The target is a bacterial YCII-related domain-containing protein.

Target sequence: MPRYLISFDEGSMTFPAEDLPDVARASMTVVEEARGAGVWVFGGGVQDREPDVVGTDGSVTRGLFPEGKAHVGGFAVVDVPSREEALRWAARIAVACRCAQEVWELMPEPEF

Starting antibody Fv, numbered sequentially along each chain: VH: EVQLVQSGAEVKKPGASVKVSCKASGYTFRRYNMHWVRQAPGQGLEWIGGIKIRRGGIFYRRKFQGRVTMTADTSTSTVYMELSSLRSEDTAVYYCARQDLDIRGFDYWGQGTLVTVSS VL: DVQVTQSPSSLSASVGDRVTITCRSSESFPFLFFSPSYSWYLHKPGKAPQLLIYEKTNRASGVPDRFSGSGSGTDFTLTISSLQPEDFATYYCQQHMNRFNTFGQGTKVEIK

A model of the two together, with the target as the first chain:
């Protein structure tokens, strides 16, 4: 089955601070449902920090590359039989997290 | 040396607005978040909200929604907080505070700005 | 709504005393999309607050080793092992949740 990356950018989750417990619980409910359905591969939030960019020369610099790229906020990888099913999971995640989700089809992993 | 220098004390009437500035120096301004915290007389510290300098996103407590605006000017390394529809209970010392993203604590604070709301 | 409650509200102590202040958060969040962090501050009248402890247990730069933090779950403790004259102040705990923050109500430590 193809795998899908479902992600949102840092800062796209907009809600008052007082709603955070409800958003957290709603997000965990969707994750548990995805795990129970056998489709959850892995995922989580990304720390609210500037990334380090490692160049091909081994240099390390703080900041996104290319300049102006949005920070990753969080992601999930799901293993589902179709793009249509990936979009249905993304819709549930979008409601729970109160932000739009990007859905990307991943290339197959090499066999080892 | 990291410094946060705030604008001077203000006296306002109920229903007016106040805009407090916080000028940062001694560090890479856009790499850190800036927060606003107030202390009313006889009260503890109250977090108002904050701003992500690089992206300009704001976040705040619900009680201030609709009354608070935060902006940043990267050319002058200055953050502003504007509080509108002032009430007597808004009388407080207002602090800006820098958030270090590695430790997540507020590691440097401005000197505070007294805002007095009186009729 | 996230509440952070300190105990006690105030205390009287002598130089050399061991002082313990506790802080409790009303919510415990899973670490999936949210990563709570906890800090302690010292605040004296007419001065800006000073960061003492971050991430529950780490002393900020320049903070004497008589200050220590501990805790688990939703309960956190600041300990001053031997109170010094400069330690009479109000102490605040703070929960960080990414971009959302909540202070405790404060604990005033007064000279006996």
């Amino acid at each position: 089955m193809p795998r899908y990356l479902i992600s949102f950018d840092e800062g796209s989750m907009t809600f008052p601070a007082e709603d955070l417990p409800d958003v957290a619980r709603a997000s965990m409910t969707v994750v548990e449902e995805a795990r129970g359905a056998g489709v959850w591969v892995f995922g989580g939030g990304v720390q609210d920090r500037e990334p380090d960019v490692v160049g091909t020369d081994g240099s390390v610099t703080r900041g996104l590359f290319p300049e102006g790229k949005a920070h990753v906020g969080g992601f999930a990888v799901v293993d589902v039989p179709s793009r249509e099913e990936a979009l249905r999971w993304a819709a549930r995640i979008a409601v729970a997290c109160r932000c739009a989700q990007e859905v990307w089809e991943l290339m197959p992993e090499p066999e080892f | 040396e990291v410094q946060l220098v705030q604008s001077g004390a203000e006296v306002k009437k109920p229903g007016a607005s106040v805009k407090v500035s916080c000028k940062a120096s001694g560090y890479t301004f856009r790499r850190y978040n800036m927060h606003w915290v107030r202390q009313a007389p006889g009260q503890g510290l109250e977090w108002i909200g904050g701003i992500k300098i690089r992206r300009g996103g704001i976040f705040y407590r619900r009680k201030f929604q609709g009354r608070v605006t935060m902006t940043a000017d990267t050319s002058t390394s200055t953050v502003y907080m504007e509080l509108s529809s002032l009430r007597s209970e808004d009388t407080a010392v207002y602090y800006c505070a820098r958030q270090d993203l590695d430790i997540r604590g507020f590691d440097y604070w401005g000197q505070g700005t007294l805002v007095t709301v009186s009729s | 709504d996230v509440q952070v409650t300190q105990s006690p509200s105030s205390l009287s102590a002598s130089v050399g005393d061991r002082v313990t202040i506790t802080c409790r958060s009303s919510e415990s969040f899973p670490f999936l999309f949210f990563s709570p962090s906890y800090s302690w501050y010292l605040h004296k009248p007419g001065k800006a607050p000073q960061l003492l402890i971050y991430e529950k247990t780490n002393r900020a730069s320049g903070v004497p080793d008589r200050f220590s933090g501990s805790g688990s779950g939703t309960d956190f403790t600041l300990t001053i092992s031997s109170l010094q004259p400069e330690d009479f102040a109000t102490y605040y705990c703070q929960q960080h949740m990414n971009r959302f923050n909540t202070f405790g109500q404060g604990t005033k430590v007064e000279i006996k």

All structures and binding effects here are computed predictions that would take experiments to confirm.

Problem 1. How would you characterise the binding outcome of heavy D102G?

Solution. Binding is predicted to be unchanged. Heavy Asp102, in CDR-H3, only grazes target Arg49 and Arg62, and glycine makes no lasting contact, so there seems little to lose in this model. The starting design remains the parent sequence, on which each variant is built until one improves on it.

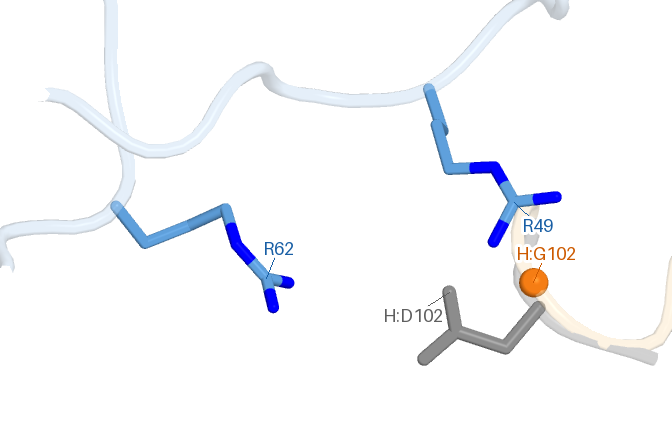
Heavy D102G beside target Arg49 and Arg62, with the old side chain gray, the new residue orange and the target's residues blue. The close-ups each come from a single predicted structure, whose polar contacts are dashed; the text goes by what most predictions agree on, which may be fewer bonds.

Problem 2. Which bin does light F29H belong in: stronger binder, weaker binder or no change?

Solution. No change is predicted. Light Phe29, in CDR-L1, rests against Leu20, Pro21 and Ala24 of a target helix, and the more polar histidine lets go of them. Light Phe31 picks up target Ala24 and light Phe33 adds target Phe8 and Gly45, which may offset this and further losses at target Met28 and Glu67. The parent sequence stays.

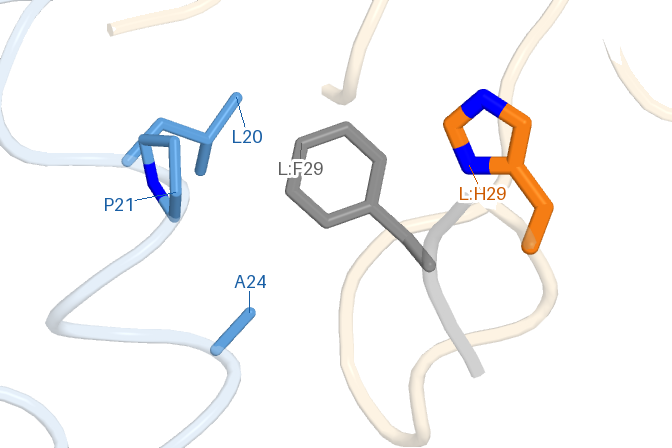
Light F29H with target Leu20, Pro21 and Ala24.

Problem 3. Is the heavy R31D + light R99L variant likely to gain or lose affinity?

Solution. Likely neither; predicted affinity holds. In CDR-H1, heavy Asp31 removes a positive charge near target Arg62 but forms no stable contact. In CDR-L3, light Leu99 cannot keep arginine's hydrogen bond to the backbone of target Met13. The effects may cancel or may both be small, and neither substitution is kept.

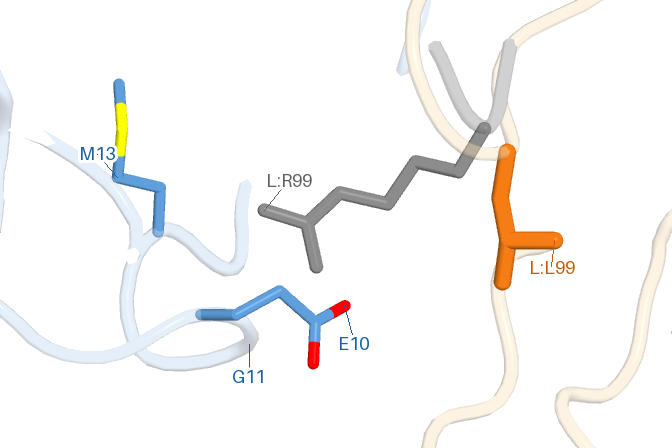
Light R99L with target Glu10, Gly11 and Met13.

Problem 4. What does light F29Y do to target engagement?

Solution. The prediction is no change in engagement. Tyrosine keeps an aromatic ring against target Pro21 and Ala24, while losing phenylalanine's contact with target Leu20. Its hydroxyl finds no partner on the target, and light Phe29 stays.

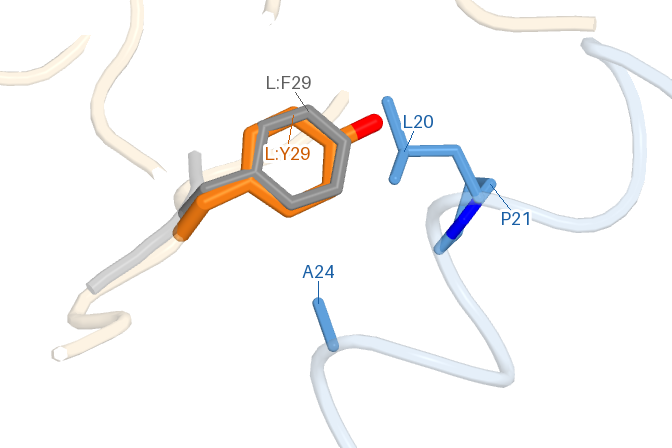
Light F29Y with target Leu20, Pro21 and Ala24.

Problem 5. Which word fits the binding of the light F31S + R99Q variant: stronger or weaker?

Solution. Stronger, by prediction. Light Phe31 has no persistent target contact, whereas the small serine brushes target Ala24, Ser27 and Met28. Light Gln99 only skims target Met13, giving up arginine's hydrogen bond to its backbone.

Nearby, light Phe33 gains target Phe8 and light Phe34 gains target Phe15, while light Pro30 leaves target Met28 and light Leu32 leaves target Gly44. CDR-L1 may be seating its aromatic rings better on this nonpolar surface, but neither substitution can be credited alone. Both enter the parent sequence.

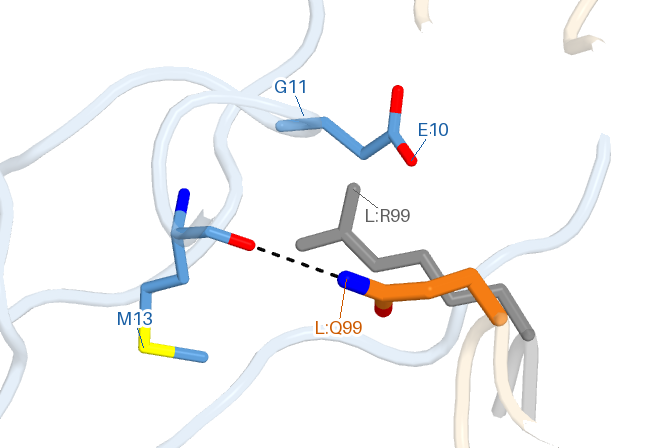
Light R99Q with target Glu10, Gly11 and Met13.

Problem 6. What is the binding outcome of heavy D102R + light E27D?

Solution. Computed binding is unchanged. In the current parent sequence, heavy Asp102 forms a salt bridge with target Arg62. Arginine instead lies against that residue, bringing like charges together, though a new salt bridge from heavy Arg31 to target Glu50 may compensate. In CDR-L1, light Asp27 touches target Pro21 just as glutamate does. Neither substitution is carried forward.

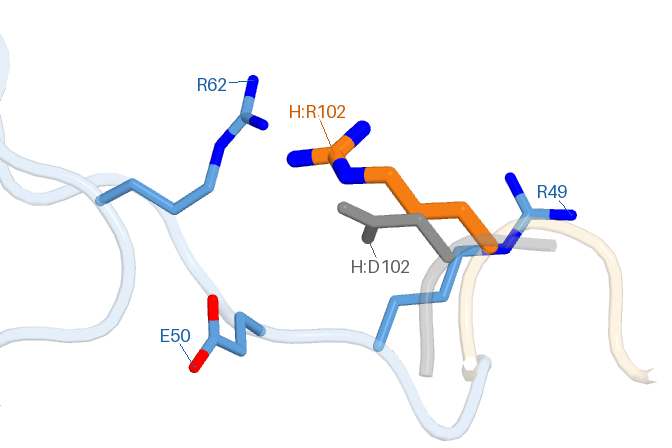
Heavy D102R with target Arg49, Glu50 and Arg62.

Problem 7. Does heavy R54Y sort as a stronger binder, a weaker binder or no change?

Solution. No change is expected. Heavy Arg54, in CDR-H2, forms a salt bridge with target Glu50 and both touches and hydrogen-bonds to target His71. Tyrosine lays its ring against target Leu64, Phe65 and His71 and hydrogen-bonds to the Phe65 backbone, while heavy Arg31 takes over the salt bridge. The trade appears even, and the parent sequence stands.

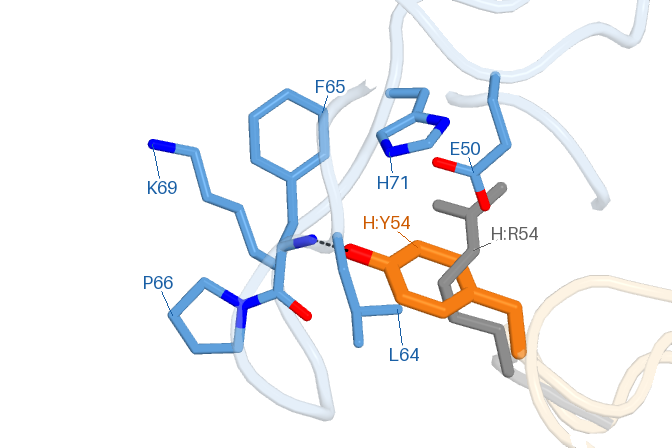
Heavy R54Y with target Glu50, Leu64, Phe65 and His71.

Problem 8. Would you expect the light L32H variant to gain or lose affinity?

Solution. Neither; affinity is predicted to hold. Light Leu32, in CDR-L1, sits against the hydrophobic target residues Met28, Val31 and Trp40. Histidine exchanges that packing for a hydrogen bond to target Arg35. The backbone-to-backbone hydrogen bond with target Gly45 survives, which may help explain why either side chain serves. Leucine is retained.

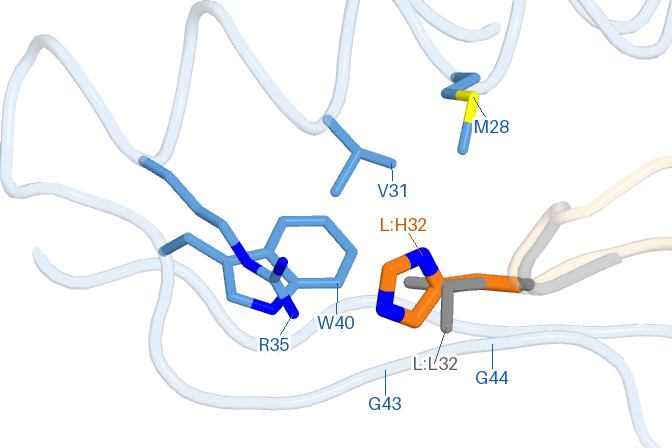
Light L32H with target Met28, Val31, Arg35 and Trp40.

Problem 9. What consequence does light F34V have for target engagement?

Solution. Probably none, according to the prediction. Light Phe34, in CDR-L1, spans target Met13, Phe15, Leu20, Val23 and Ala24, of which the smaller valine reaches only Leu20. Light Phe33 moves from target Phe8 to Val31, and the heavy chain adds contacts with target Arg49 and Arg62. The contacts do not readily explain why losing so much packing is tolerated. The parent sequence keeps phenylalanine.

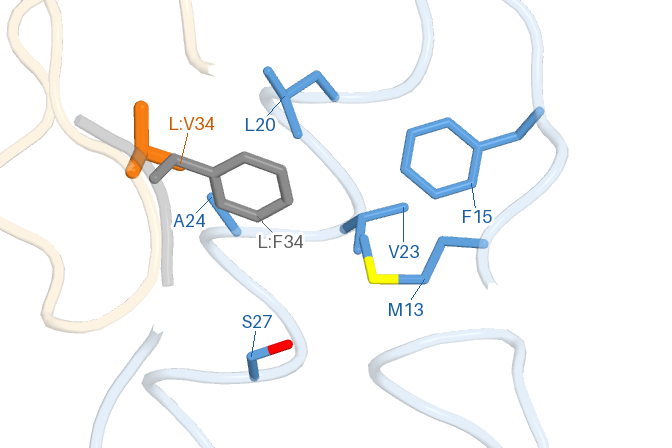
Light F34V with target Met13, Phe15, Leu20, Val23 and Ala24.

Problem 10. Is the heavy L101Y variant's binding stronger or weaker?

Solution. Neither; it is modelled as about equal. Heavy Leu101, in CDR-H3, lies at the edge of contact with target Asp48 and Arg49. The larger tyrosine presses against both, and heavy Arg31 gains a hydrogen bond to the backbone of target Arg62. Extra bulk alone seems to offer little to this charged loop, and tyrosine is not adopted.

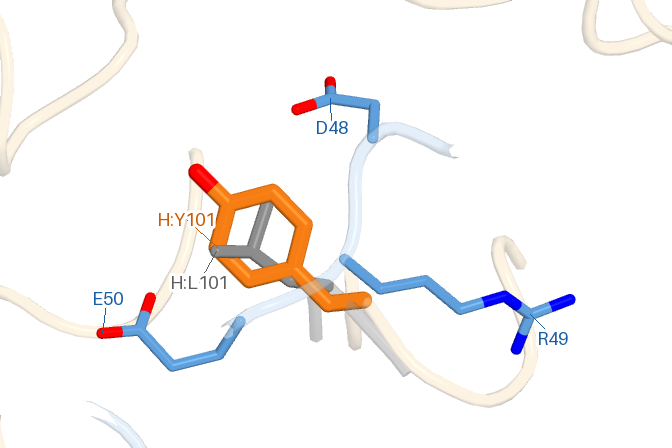
Heavy L101Y with target Asp48, Arg49 and Glu50.

Problem 11. How would you characterise binding after light K56V?

Solution. Predicted binding improves. Neither lysine nor valine at this CDR-L2 position makes a sustained contact with the target, so the contacts do not explain the gain. An indirect effect on charge or loop shape is possible. Light Val56 joins the parent sequence.

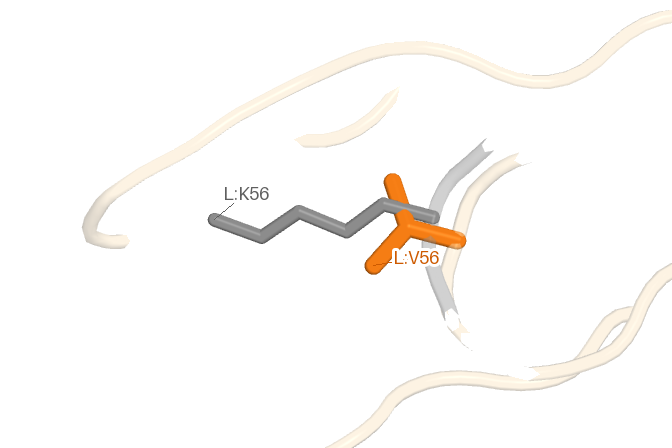
Light K56V, with no target residue close enough to be drawn.

Problem 12. Where does heavy L101R fall: stronger binder, weaker binder or no change?

Solution. It is a predicted stronger binder. Leucine merely leans on target Arg49. Arginine lies along target Asp48 and Arg49, forms salt bridges with target Asp48 and Glu50, and hydrogen-bonds to target His71 and the Arg49 backbone. A long side chain with a positive, hydrogen-donating tip appears well matched to this acidic loop.

CDR-H2 adjusts too. Heavy Arg54 gives up target Glu50 for hydrogen bonds to the backbone of target Pro66 and Lys69, heavy Lys52 gains target Gly11, and heavy Arg55 loses target Glu10. Heavy Arg101 enters the parent sequence.

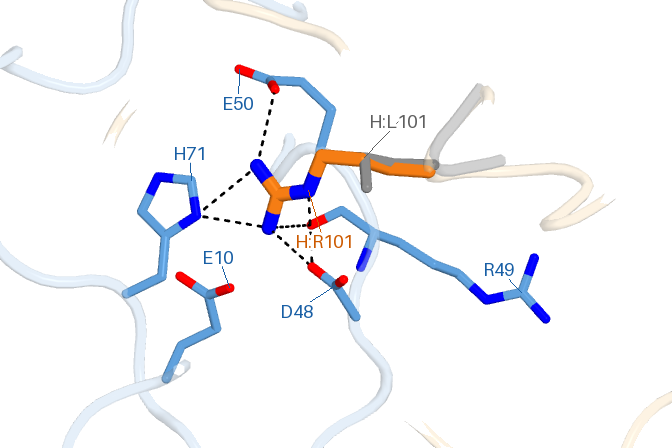
Heavy L101R with target Asp48, Arg49, Glu50 and His71.

Problem 13. Is the heavy R101S variant likely to gain or lose affinity?

Solution. It is likely to lose affinity, and the predicted loss is large. Serine still touches target Asp48 and Arg49 and hydrogen-bonds to target Gln47, but it is short and uncharged, and arginine's salt bridges and hydrogen bonds disappear. The antibody also shifts on the target, and heavy Lys52 loses its packing against target Glu10 and Gly11. New contacts from other heavy residues to target Asp48 and Glu50 apparently cannot make up the difference. Arginine stays.

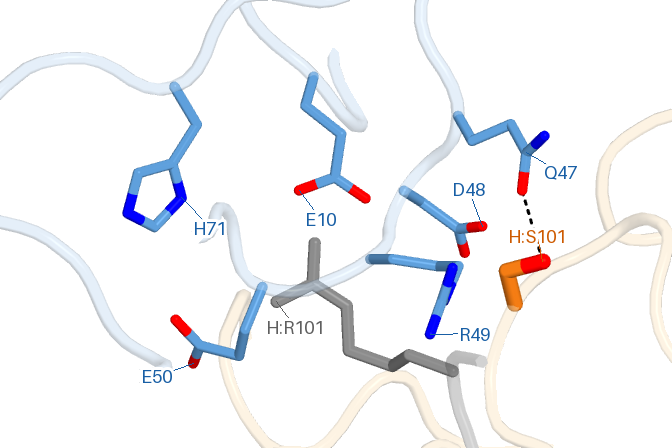
Heavy R101S with target Gln47, Asp48, Arg49, Glu50 and His71.

Problem 14. How does heavy R101I affect target engagement?

Solution. Engagement is predicted to be weaker. Of arginine's contacts, isoleucine retains only the packing against target Arg49, much like the original leucine. Heavy Arg54 returns to target Glu50 and heavy Arg55 to target Glu10. Taken with leucine, tyrosine and serine, this suggests that the site rewards arginine's charge and hydrogen bonding more than simple packing. The parent sequence is unchanged.

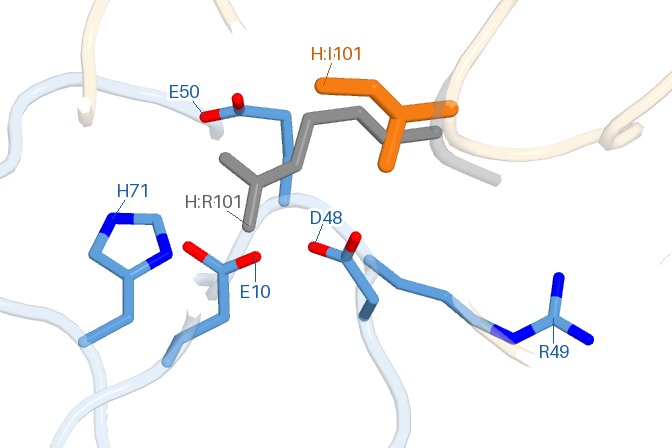
Heavy R101I with target Glu10, Asp48, Arg49, Glu50 and His71.

Problem 15. Which describes the binding of heavy R104K + light F100Y: stronger or weaker?

Solution. Neither; computed binding is about equal. In CDR-H3, heavy Lys104 swaps arginine's hydrogen bond to target Gln47 for one to the backbone of target Asp48, and still holds a positive charge near target Arg49. Heavy Asp102 loses its backbone hydrogen bond to that arginine. In CDR-L3, light Tyr100 preserves the packing against target Phe15, Ala17 and Leu20 and adds a hydrogen bond to the Phe15 backbone. Both substitutions conserve the basic chemistry, and neither is kept.

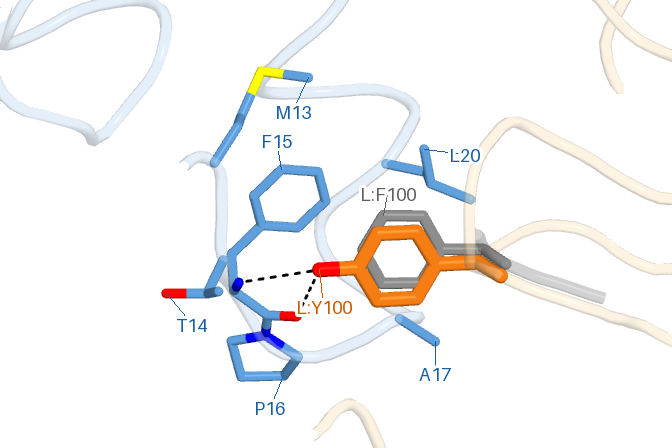
Light F100Y with target Phe15, Ala17 and Leu20.

Problem 16. What is the binding outcome of light F29L?

Solution. Binding is expected to be unchanged. Light Phe29 now touches target Leu20 and Pro21, and leucine keeps only the latter, while light Glu27 gains a salt bridge with target Arg25. With histidine and tyrosine also tolerated earlier, the position seems permissive. Phenylalanine remains.

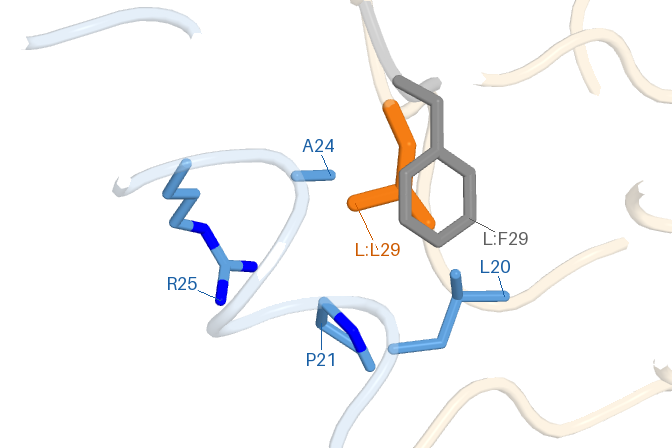
Light F29L with target Leu20, Pro21, Ala24 and Arg25.

Problem 17. Is light F100Y on its own likely to gain or lose affinity?

Solution. Likely neither; modelled affinity holds. Either ring nestles against target Phe15, Ala17 and Leu20, and tyrosine again adds a hydrogen bond to the Phe15 backbone. That bond may only repay the cost of taking the hydroxyl out of water. The substitution is not carried forward.

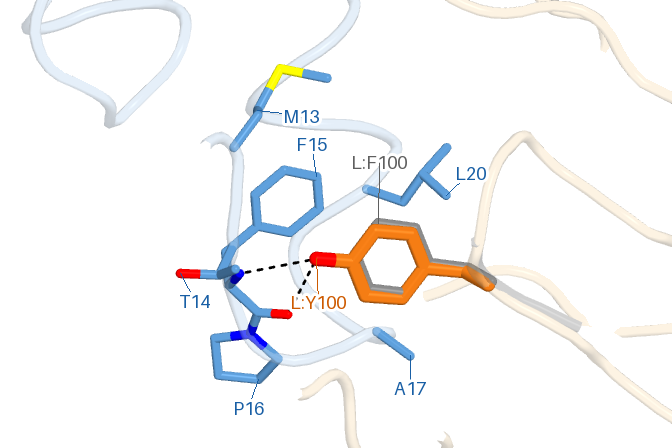
Light F100Y beside target Phe15, Pro16, Ala17 and Leu20.

The best design carries heavy L101R and light F31S + K56V + R99Q. It is predicted to bind far better than the starting design, with moderate confidence in the modelled interface.

Final sequence: VH: EVQLVQSGAEVKKPGASVKVSCKASGYTFRRYNMHWVRQAPGQGLEWIGGIKIRRGGIFYRRKFQGRVTMTADTSTSTVYMELSSLRSEDTAVYYCARQDRDIRGFDYWGQGTLVTVSS VL: DVQVTQSPSSLSASVGDRVTITCRSSESFPSLFFSPSYSWYLHKPGKAPQLLIYEVTNRASGVPDRFSGSGSGTDFTLTISSLQPEDFATYYCQQHMNQFNTFGQGTKVEIK

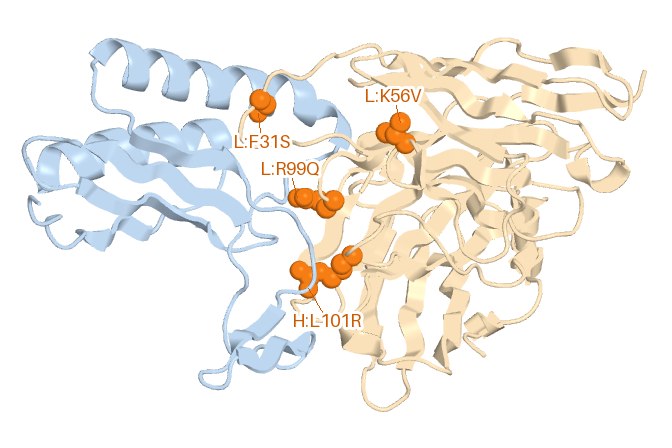
The whole final complex, with the target pale blue, the binder pale orange and the side chains that differ from the start as orange spheres.

The predictions favor a binder that meets the target's acidic loops with positive charge. The clearest preference is for arginine at heavy 101, reaching target Asp48, Glu50 and His71. Around it, heavy Lys52 pairs with target Glu10 and Asp48, and heavy 54 accepts arginine or tyrosine against the loop around target Phe65. Heavy Arg61 and Arg62 pair with target Glu18 and Asp19, although no variant tests them or heavy Lys52.

On the target's nonpolar surface, the modelled interface uses hydrophobic and aromatic side chains at light 32, 33, 34 and 100, together with a backbone hydrogen bond from light 32 to target Gly45. Light 29, 32, 34 and 100 tolerate the replacements tried without benefiting from them. The predictions also favor light Ser31 and Gln99 as a pair, and light Val56 for reasons the contacts do not reveal.

What the predictions disfavor is replacing heavy Arg101 with an uncharged side chain such as isoleucine or, above all, the short serine.